# Antibody side chains against a Micromonospora carrier domain

The target is a carrier domain-containing protein from Micromonospora: MADADSTLDQLVALLLRRQGNPVDSIGPDDQLLDLAVDSIDMAYLMSHFERQYDADFADEDFELSRYVTVGDLAKAIDARING

The starting antibody Fv, with heavy (HC) and light (LC) chains each numbered sequentially: VH: EVQLVESGGGLVQPGGSLRLSCAASGFTFSDYDMNWVRQAPGKGLEWVGEIENKIFTYTTHYAESVKGRFTISRDDSKNSLYLQMNSLKTEDTAVYYCARDPREVTRGTVNYNDEDPWGQGTTVTVSS VL: DIVMTQTPLSLSVTPGQPASISCKSSQSLEDKFYGNSLNWVLQKPGQSPQRLIYEWSNRDSGVPDRFSGSGSGTDFTLKISRVEAEDVGVYYCMQDADDYTFGQGTKLEIK

Here is the predicted structure of the unmutated complex.
């Protein structure tokens, strides 16, 4: 069972690995828009967690507009993994 | 100062088992993915598998040629990487190296290292 | 799996002359989350491998500036501007975008 801190840490590490990543560090209060997260990034991120935790996210979970901060996204992912 | 030291190689019959170890020092072991790479006599380098760092929950990946027979594990408290090799074949004869991924993954950051330590290798011979 | 193809597989060079090794990947290594995932590794005779270049153009610590890497997408090149006797060995390209995959190696010898 993943916990919220583990989900956040993985999400941050994935975002920092992106080609063209604009920042040196990412925290939970950083906004996804400020990090230039787009729908292609979102698909990759959600698919990572689907594969790692054998989860089955709904199409709505992939919609970037549902989330404001990195922390918001991490919490949503963690809720789906544990739900 | 950064060091990787492999051990546990030897002569084993086909069908046998062997456990390799890699002792790490000079860096925060849990922050890095670790890899096993092998080289058969007179041949090139071949990736065997990896185990991911603590943040990525130690997930393992294997080359198809060893999947189901080899198991990678780590003990971060002992700064040690392991390769359990079962159902050994003559084709597994090689020098086995452990190698560190250059990316240090910590909470909130990922740093790239310009230092790439490799161990000196340990020799596994699978022969009748 | 990503297949890495090196040319040439063997190279014999007069000291002081340039050398060039090509590497092609079966898929683009410009993955957004694992981009720049091409490395060059040297194995000198009787020694363990040592990385020379990471992320296709960055030299590791202590690597002489006569080594340079370039390329993008699926096509990559390692150049040695002036080959020295100590450069003898087998050069491998290696991708770490999706697991690890090595090229076949290029043996560099001195004429």
């Amino acid at each position: 069972m993943a916990d919220a801190d583990s989900t956040l840490d993985q999400l941050v590490a994935l975002l920092l690995r992106r080609q063209g990543n604009p920042v040196d560090s990412i925290g939970p209060d950083d906004q996804l828009l400020d990090l230039a997260v787009d729908s292609i990034d979102m698909a990759y991120l959600m698919s990572h967690f689907e594969r790692q935790y054998d989860a089955d996210f709904a199409d709505e979970d992939f919609e970037l507009s549902r989330y404001v901060t990195v922390g918001d996204l991490a919490k949503a992912i963690d809720a789906r993994i544990n739900g | 100062e950064v060091q990787l030291v492999e051990s546990g190689g030897g002569l084993v019959q086909p069908g046998g088992s062997l456990r390799l170890s890699c002792a790490a020092s000079g860096f925060t072991f849990s922050d890095y993915d670790m890899n096993w790479v092998r080289q058969a006599p007179g041949k090139g380098l071949e990736w065997v598998g990896e185990i991911e760092n603590k943040i990525f929950t130690y997930t393992t990946h294997y080359a198809e040629s060893v999947k189901g027979r080899f198991t990678i594990s780590r003990d971060d408290s002992k700064n040690s990487l392991y390769l359990q090799m079962n159902s050994l074949k003559t084709e597994d004869t090689a020098v086995y190296y452990c190698a560190r991924d250059p990316r240090e993954v910590t909470r909130g950051t990922v740093n790239y290292n310009d230092e790439d330590p490799w161990g000196q290798g340990t020799t596994v011979t699978v022969s009748s | 799996d990503i297949v890495m193809t090196q040319t040439p597989l063997s190279l014999s060079v007069t000291p002081g002359q340039p050398a060039s090794i090509s590497c092609k990947s079966s898929q683009s290594l410009e993955d957004k989350f694992y981009g720049n995932s091409l490395n060059w590794v040297l194995q000198k005779p009787g020694q363990s491998p040592q990385r020379l270049i990471y992320e296709w153009s960055n030299r590791d610590s202590g690597v002489p500036d006569r080594f340079s890497g370039s390329g993008s997408g699926t096509d990559f090149t390692l150049k040695i501007s002036r080959v020295e006797a100590e450069d003898v060995g087998v050069y491998y390209c290696m991708q770490d975008a999706d697991d690890y995959t090595f090229g076949q190696g290029t043996k560099l010898e001195i004429k």

Every structure and binding outcome here is a computer prediction, not a measurement.

## The HC CDR2 and LC CDR1 loops

How does HC I55M rate: helps, hurts or neutral?

Result: It hurts predicted binding. HC I55 rests against target D9 and Q10, with a backbone hydrogen bond to Q10. The methionine design cannot be placed reliably, so contacts do not explain the loss. The start remains the template, the best design so far.

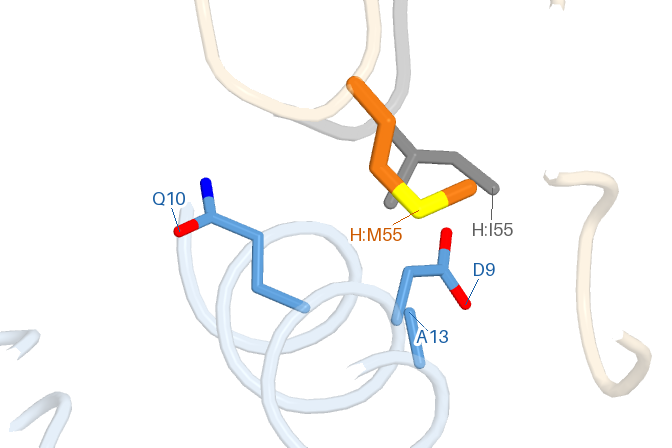
HC I55M, with the old side chain gray, the new one orange and target D9, Q10 and A13 blue. Only one of the repeated predictions is pictured each time, with dashes for its possible hydrogen bonds; the discussion ignores those that don't recur across predictions.

Gain, loss or no change from LC K32G?

Result: A predicted gain. Glycine gives up lysine's salt bridges to target D38 and D41, while neighboring LC F33 takes over the backbone hydrogen bond to target Q19. Among other shifts, LC Y34 loses its hydrogen bond to target R17 and settles against target Y44. A more flexible loop may seat its rings better. This becomes the template.

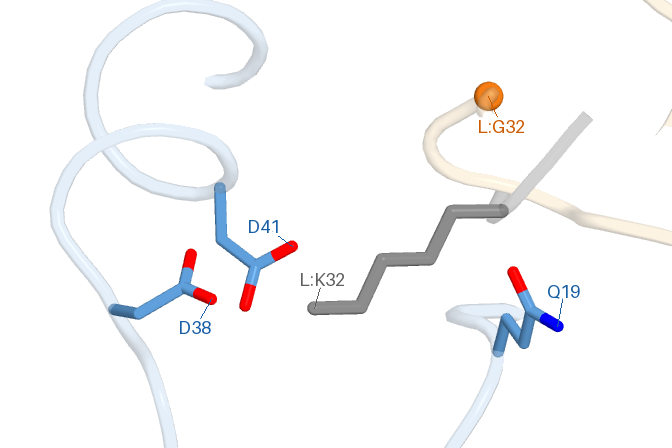
LC K32G beside target Q19, D38 and D41.

Does the design with LC F33D and LC Y34L lose affinity?

Result: Yes, predicted affinity falls sharply. LC F33 nestles among target L14, R18, D41, Y44 and L45, while LC Y34 lies against target R17 and Y44. No dependable pose emerges, but removing both rings and putting an acid near target D41 are plausible costs.

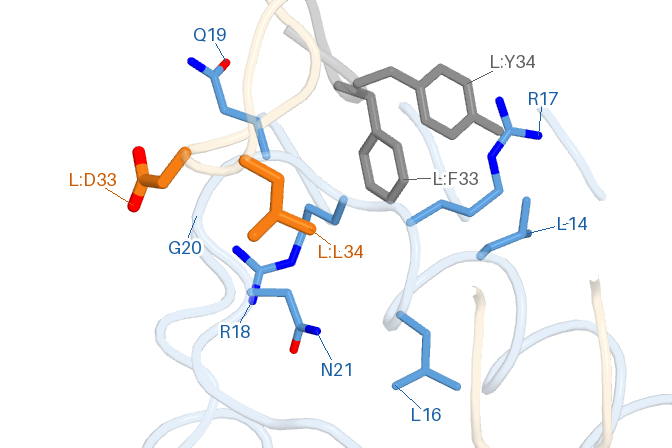
LC F33D and Y34L laid onto the template's pose, near target L14, R17, R18 and Q19.

So, HC T57L with LC E30D: good idea or bad idea for binding?

Result: Good idea, predicted affinity rises. HC 57 trades a hydrogen bond to target Q52 for packing against target Y53, and HC F56 regains a contact with target H48. LC 30 loses a glancing contact with target Q19. Leucine suits an aromatic neighbor, though either replacement could be responsible. Both join the template.

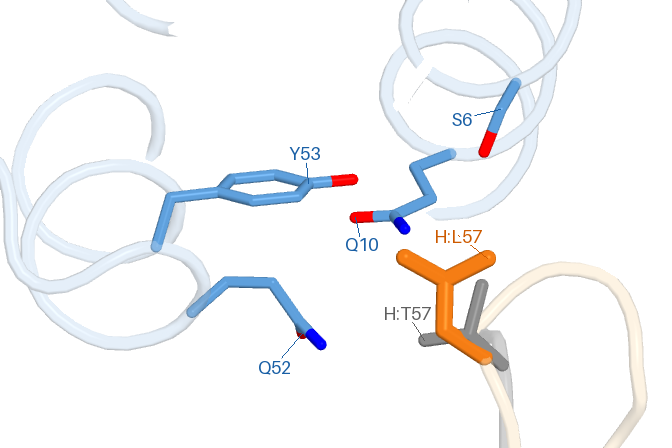
HC T57L with target S6, Q10, Q52 and Y53.

## Around target I26 and Q19

Does HC G108W with LC G35Y help, hurt or come out neutral?

Result: It hurts in the model. The tryptophan keeps the backbone hydrogen bond to target I26 and reaches target L8, V12, G27 and P28. The tyrosine meets target Q19 and bonds to the backbone of target G20. These added contacts leave the loss unexplained.

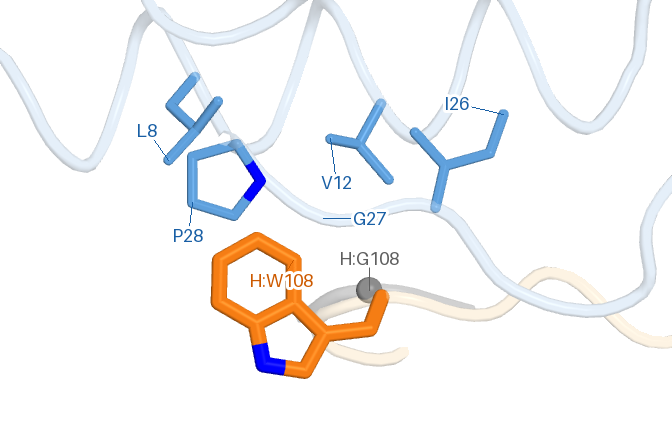
HC G108W among target L8, V12, I26, G27 and P28.

## The sites around LC 33 and HC 55

Is LC F33Q a gain, a loss or no change?

Result: A large predicted loss. Glutamine hydrogen-bonds to target D41 and the backbone of target A36, but of the ring's packing partners it keeps only target R18. Polar bonds seem a poor substitute for a broad hydrophobic surface here.

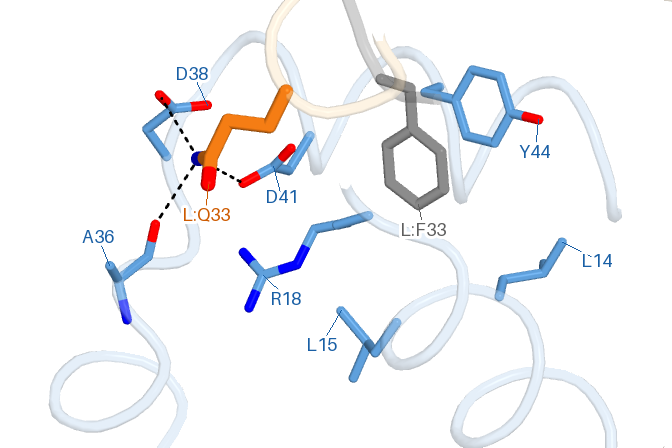
LC F33Q with target L14, R18, A36, D41 and Y44.

Does the HC I55K design lose affinity?

Result: Yes, the predicted loss is large. As with methionine, no trustworthy pose replaces isoleucine's fit against target D9 and Q10. The site may prefer a compact, branched side chain, even with an acid nearby for lysine to pair with.

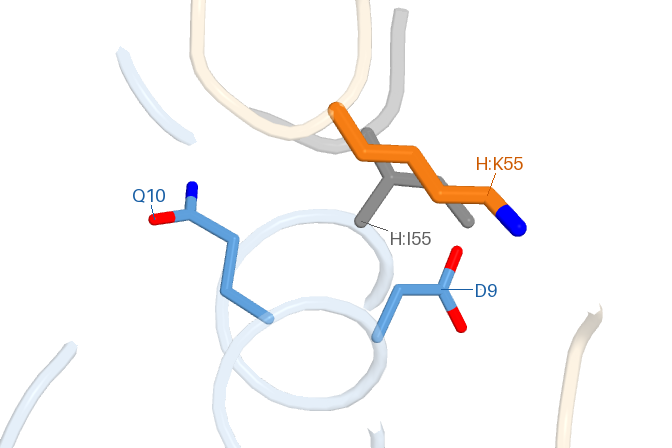
HC I55K next to target D9 and Q10.

What about LC F33Y: good idea or bad idea?

Result: Neither, really. Predicted binding holds about steady. Tyrosine preserves phenylalanine's packing and adds a hydrogen bond to the backbone of target L14, suggesting that the shared ring is what matters. The template keeps phenylalanine.

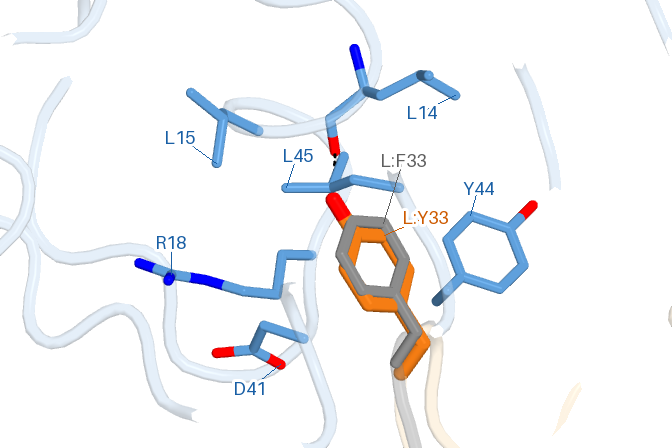
LC F33Y among target L14, R18, D41, Y44 and L45.

How does LC G32K with LC W56E rate: helps, hurts or neutral?

Result: It hurts predicted binding badly. Lysine recovers its salt bridges to target D38 and D41, but sits near the positive target R18 and takes the backbone bond with target Q19 away from LC F33. LC 56 loses a faint contact with that same glutamine. This agrees with the earlier preference for glycine, although LC W56E may contribute.

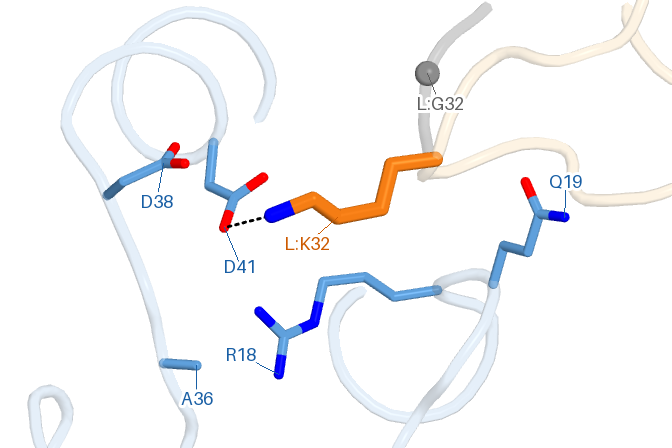
LC G32K near target R18, Q19, D38 and D41, with the old binder laid onto the new pose.

Gain, loss or no change from LC F33L?

Result: A large computed loss. Leucine still touches target R18, D41 and Y44 but misses target L14 and L45. Being hydrophobic is apparently not enough without the ring's reach and shape.

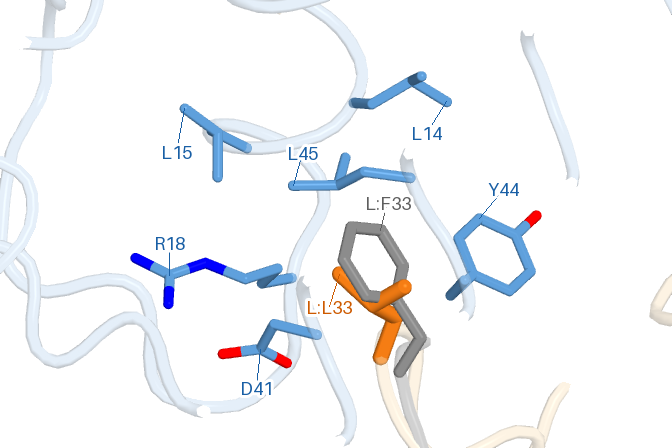
LC F33L with target L14, R18, D41, Y44 and L45.

## Across the target's helices

Does pairing HC F56Y with LC Y34F cost affinity?

Result: Yes, predicted affinity drops steeply. HC F56 contacts target Q10, A13, L14 and H48, whereas tyrosine keeps only A13, and its neighbors let go of target Q10 and Y53. LC 34 gains target L14 but loses its hydrogen bond to target Y44. The added hydroxyl, the removed one or both could be at fault.

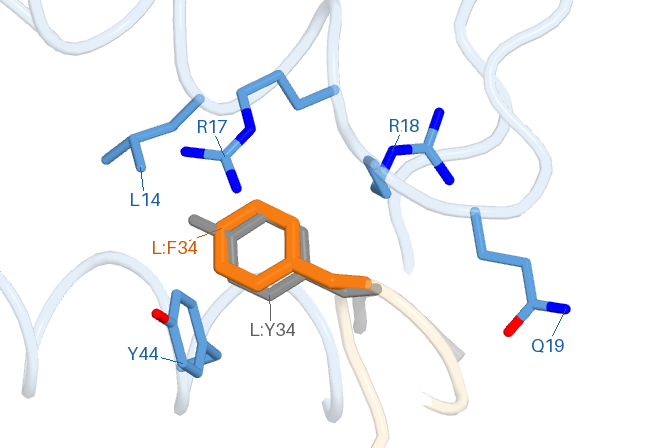
LC Y34F beside target L14, R17 and Y44.

And HC I55P with HC T59A: good idea or bad idea?

Result: Bad idea; modelled binding is far weaker. The pose is uncertain. Proline constrains the backbone beside target Q10, and alanine lacks the hydroxyl for threonine's hydrogen bond to target Q52, so either might matter.

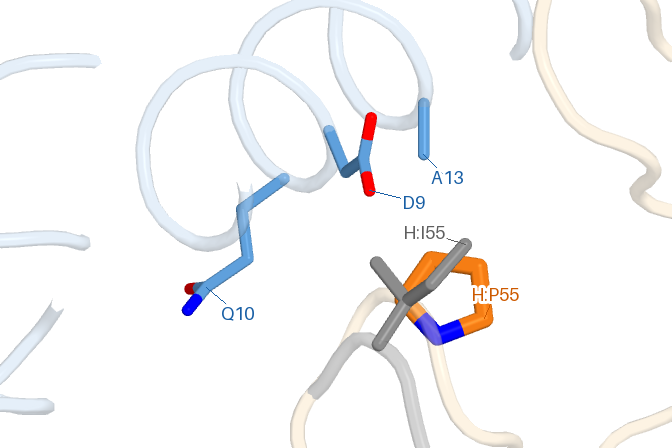
HC I55P near target D9, Q10 and A13.

Does HC R103L with LC D31E help, hurt or come out neutral?

Result: It is about neutral in the prediction. Leucine keeps the packing against target R17 while removing a like charge, and LC 31 loses a marginal contact with target Y44. Any relief from repulsion brings no net benefit, and the template stays.

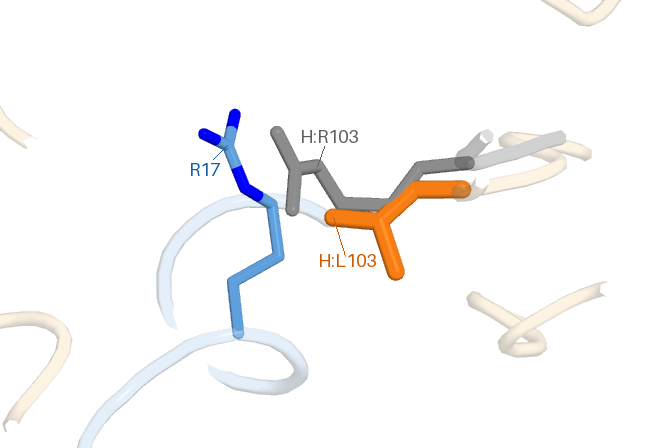
HC R103L beside target R17.

Is HC F56W with LC W56Y a gain, a loss or no change?

Result: A large predicted loss. The new tryptophan holds target Q10, L14 and H48 but loses A13, and HC L57 parts from target Y53. LC 56 no longer brushes target Q19. The bigger HC ring may displace its loop, though the replacements cannot be separated.

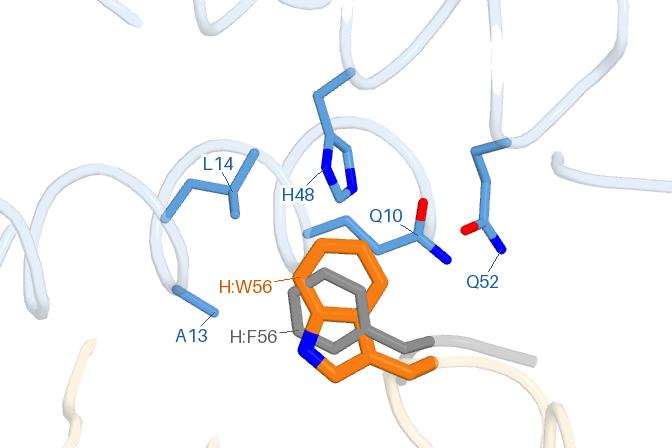
HC F56W among target Q10, A13, L14, H48 and Q52.

Does the design with HC F56Q and LC F33K lose affinity?

Result: Yes, much of its predicted affinity goes. Both rings that flank target L14 give way to flexible polar side chains. Lost hydrophobic packing is a likely cause, but the model offers no reliable arrangement to check.

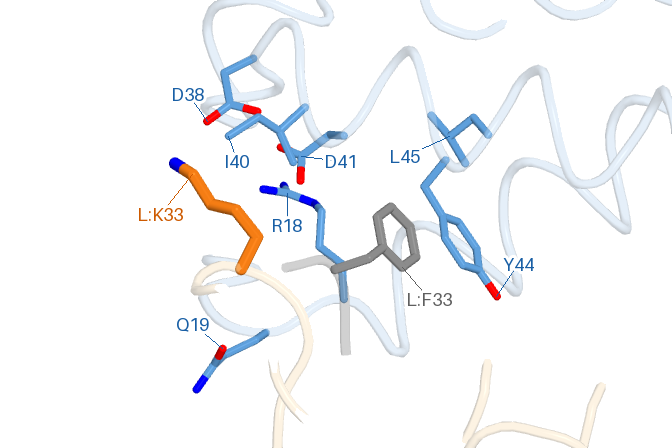
LC F33K laid onto the template's pose, near target R18, D41, Y44 and L45.

How about LC Y34G: good idea or bad idea?

Result: Bad idea; predicted binding plunges. Glycine forfeits the packing against target R17 and Y44 and the hydrogen bond to Y44. LC F33 also loses target L14, so the tyrosine probably helps position its neighbor.

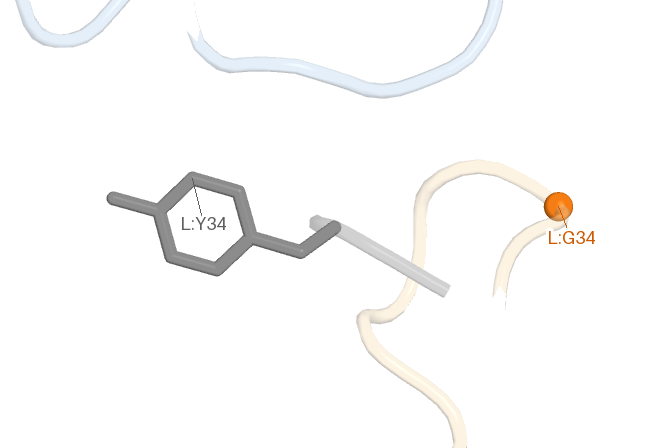
LC Y34G with the old binder laid onto the new pose and no target residue close enough to draw.

How does HC L57N with LC F33W rate: helps, hurts or neutral?

Result: It hurts predicted binding severely. Asparagine swaps packing against target Y53 for a hydrogen bond. Tryptophan keeps phenylalanine's contacts and reaches target L15, but LC Y34 loses target Y44 and HC F56 loses target H48. Crowding by the larger ring, loss of the leucine or both may be responsible.

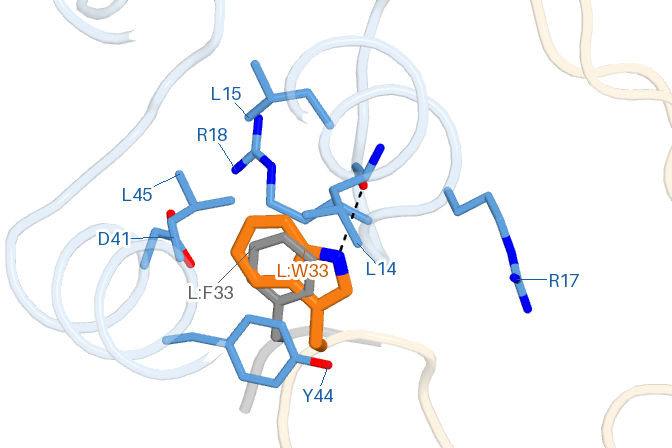
LC F33W among target L14, L15, R18, D41, Y44 and L45.

## What this target wants

The best design carries HC T57L, LC E30D and LC K32G. Its interface is confidently modelled, and it is predicted to bind far better than the start.

Its sequence: VH: EVQLVESGGGLVQPGGSLRLSCAASGFTFSDYDMNWVRQAPGKGLEWVGEIENKIFLYTTHYAESVKGRFTISRDDSKNSLYLQMNSLKTEDTAVYYCARDPREVTRGTVNYNDEDPWGQGTTVTVSS VL: DIVMTQTPLSLSVTPGQPASISCKSSQSLDDGFYGNSLNWVLQKPGQSPQRLIYEWSNRDSGVPDRFSGSGSGTDFTLKISRVEAEDVGVYYCMQDADDYTFGQGTKLEIK

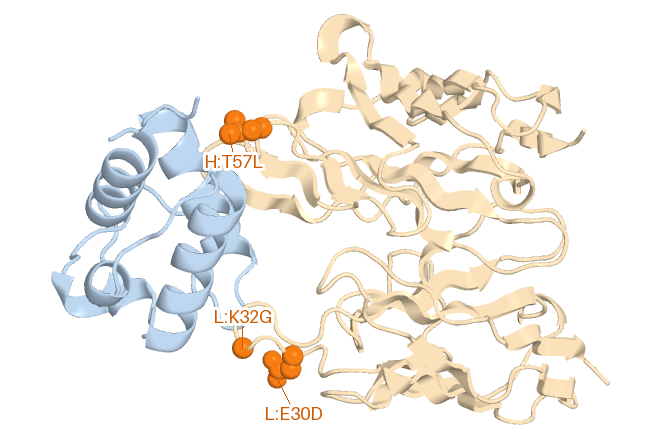
The whole final complex, with the target pale blue, the binder pale orange and side chains that differ from the start as orange spheres.

The predictions favor aromatic rings of the right size against the target's helices. LC 33 does best with phenylalanine or tyrosine, spanning target L14 and L45. LC 34 favors tyrosine against target R17 and Y44, and LC 32 prefers glycine to lysine despite the lost salt bridges.

On the HC side, the predictions favor isoleucine at position 55, against target D9 and Q10. HC F56, L57 and T59 extend the interface to target H48, Y53 and Q52 respectively, though their support comes only from paired replacements. The same caveat applies to keeping HC G108, whose backbone bonds to target I26. HC R107 pairs with target D9, and HC V110 covers target A13, L16 and R17, but neither is varied.

The predictions argue against polar or smaller side chains at LC 33, stripping the ring from LC 34, and long, flexible side chains at HC 55. They also counsel against adding bulk just to collect contacts: every design that introduces a tryptophan, always alongside another replacement, fares worse.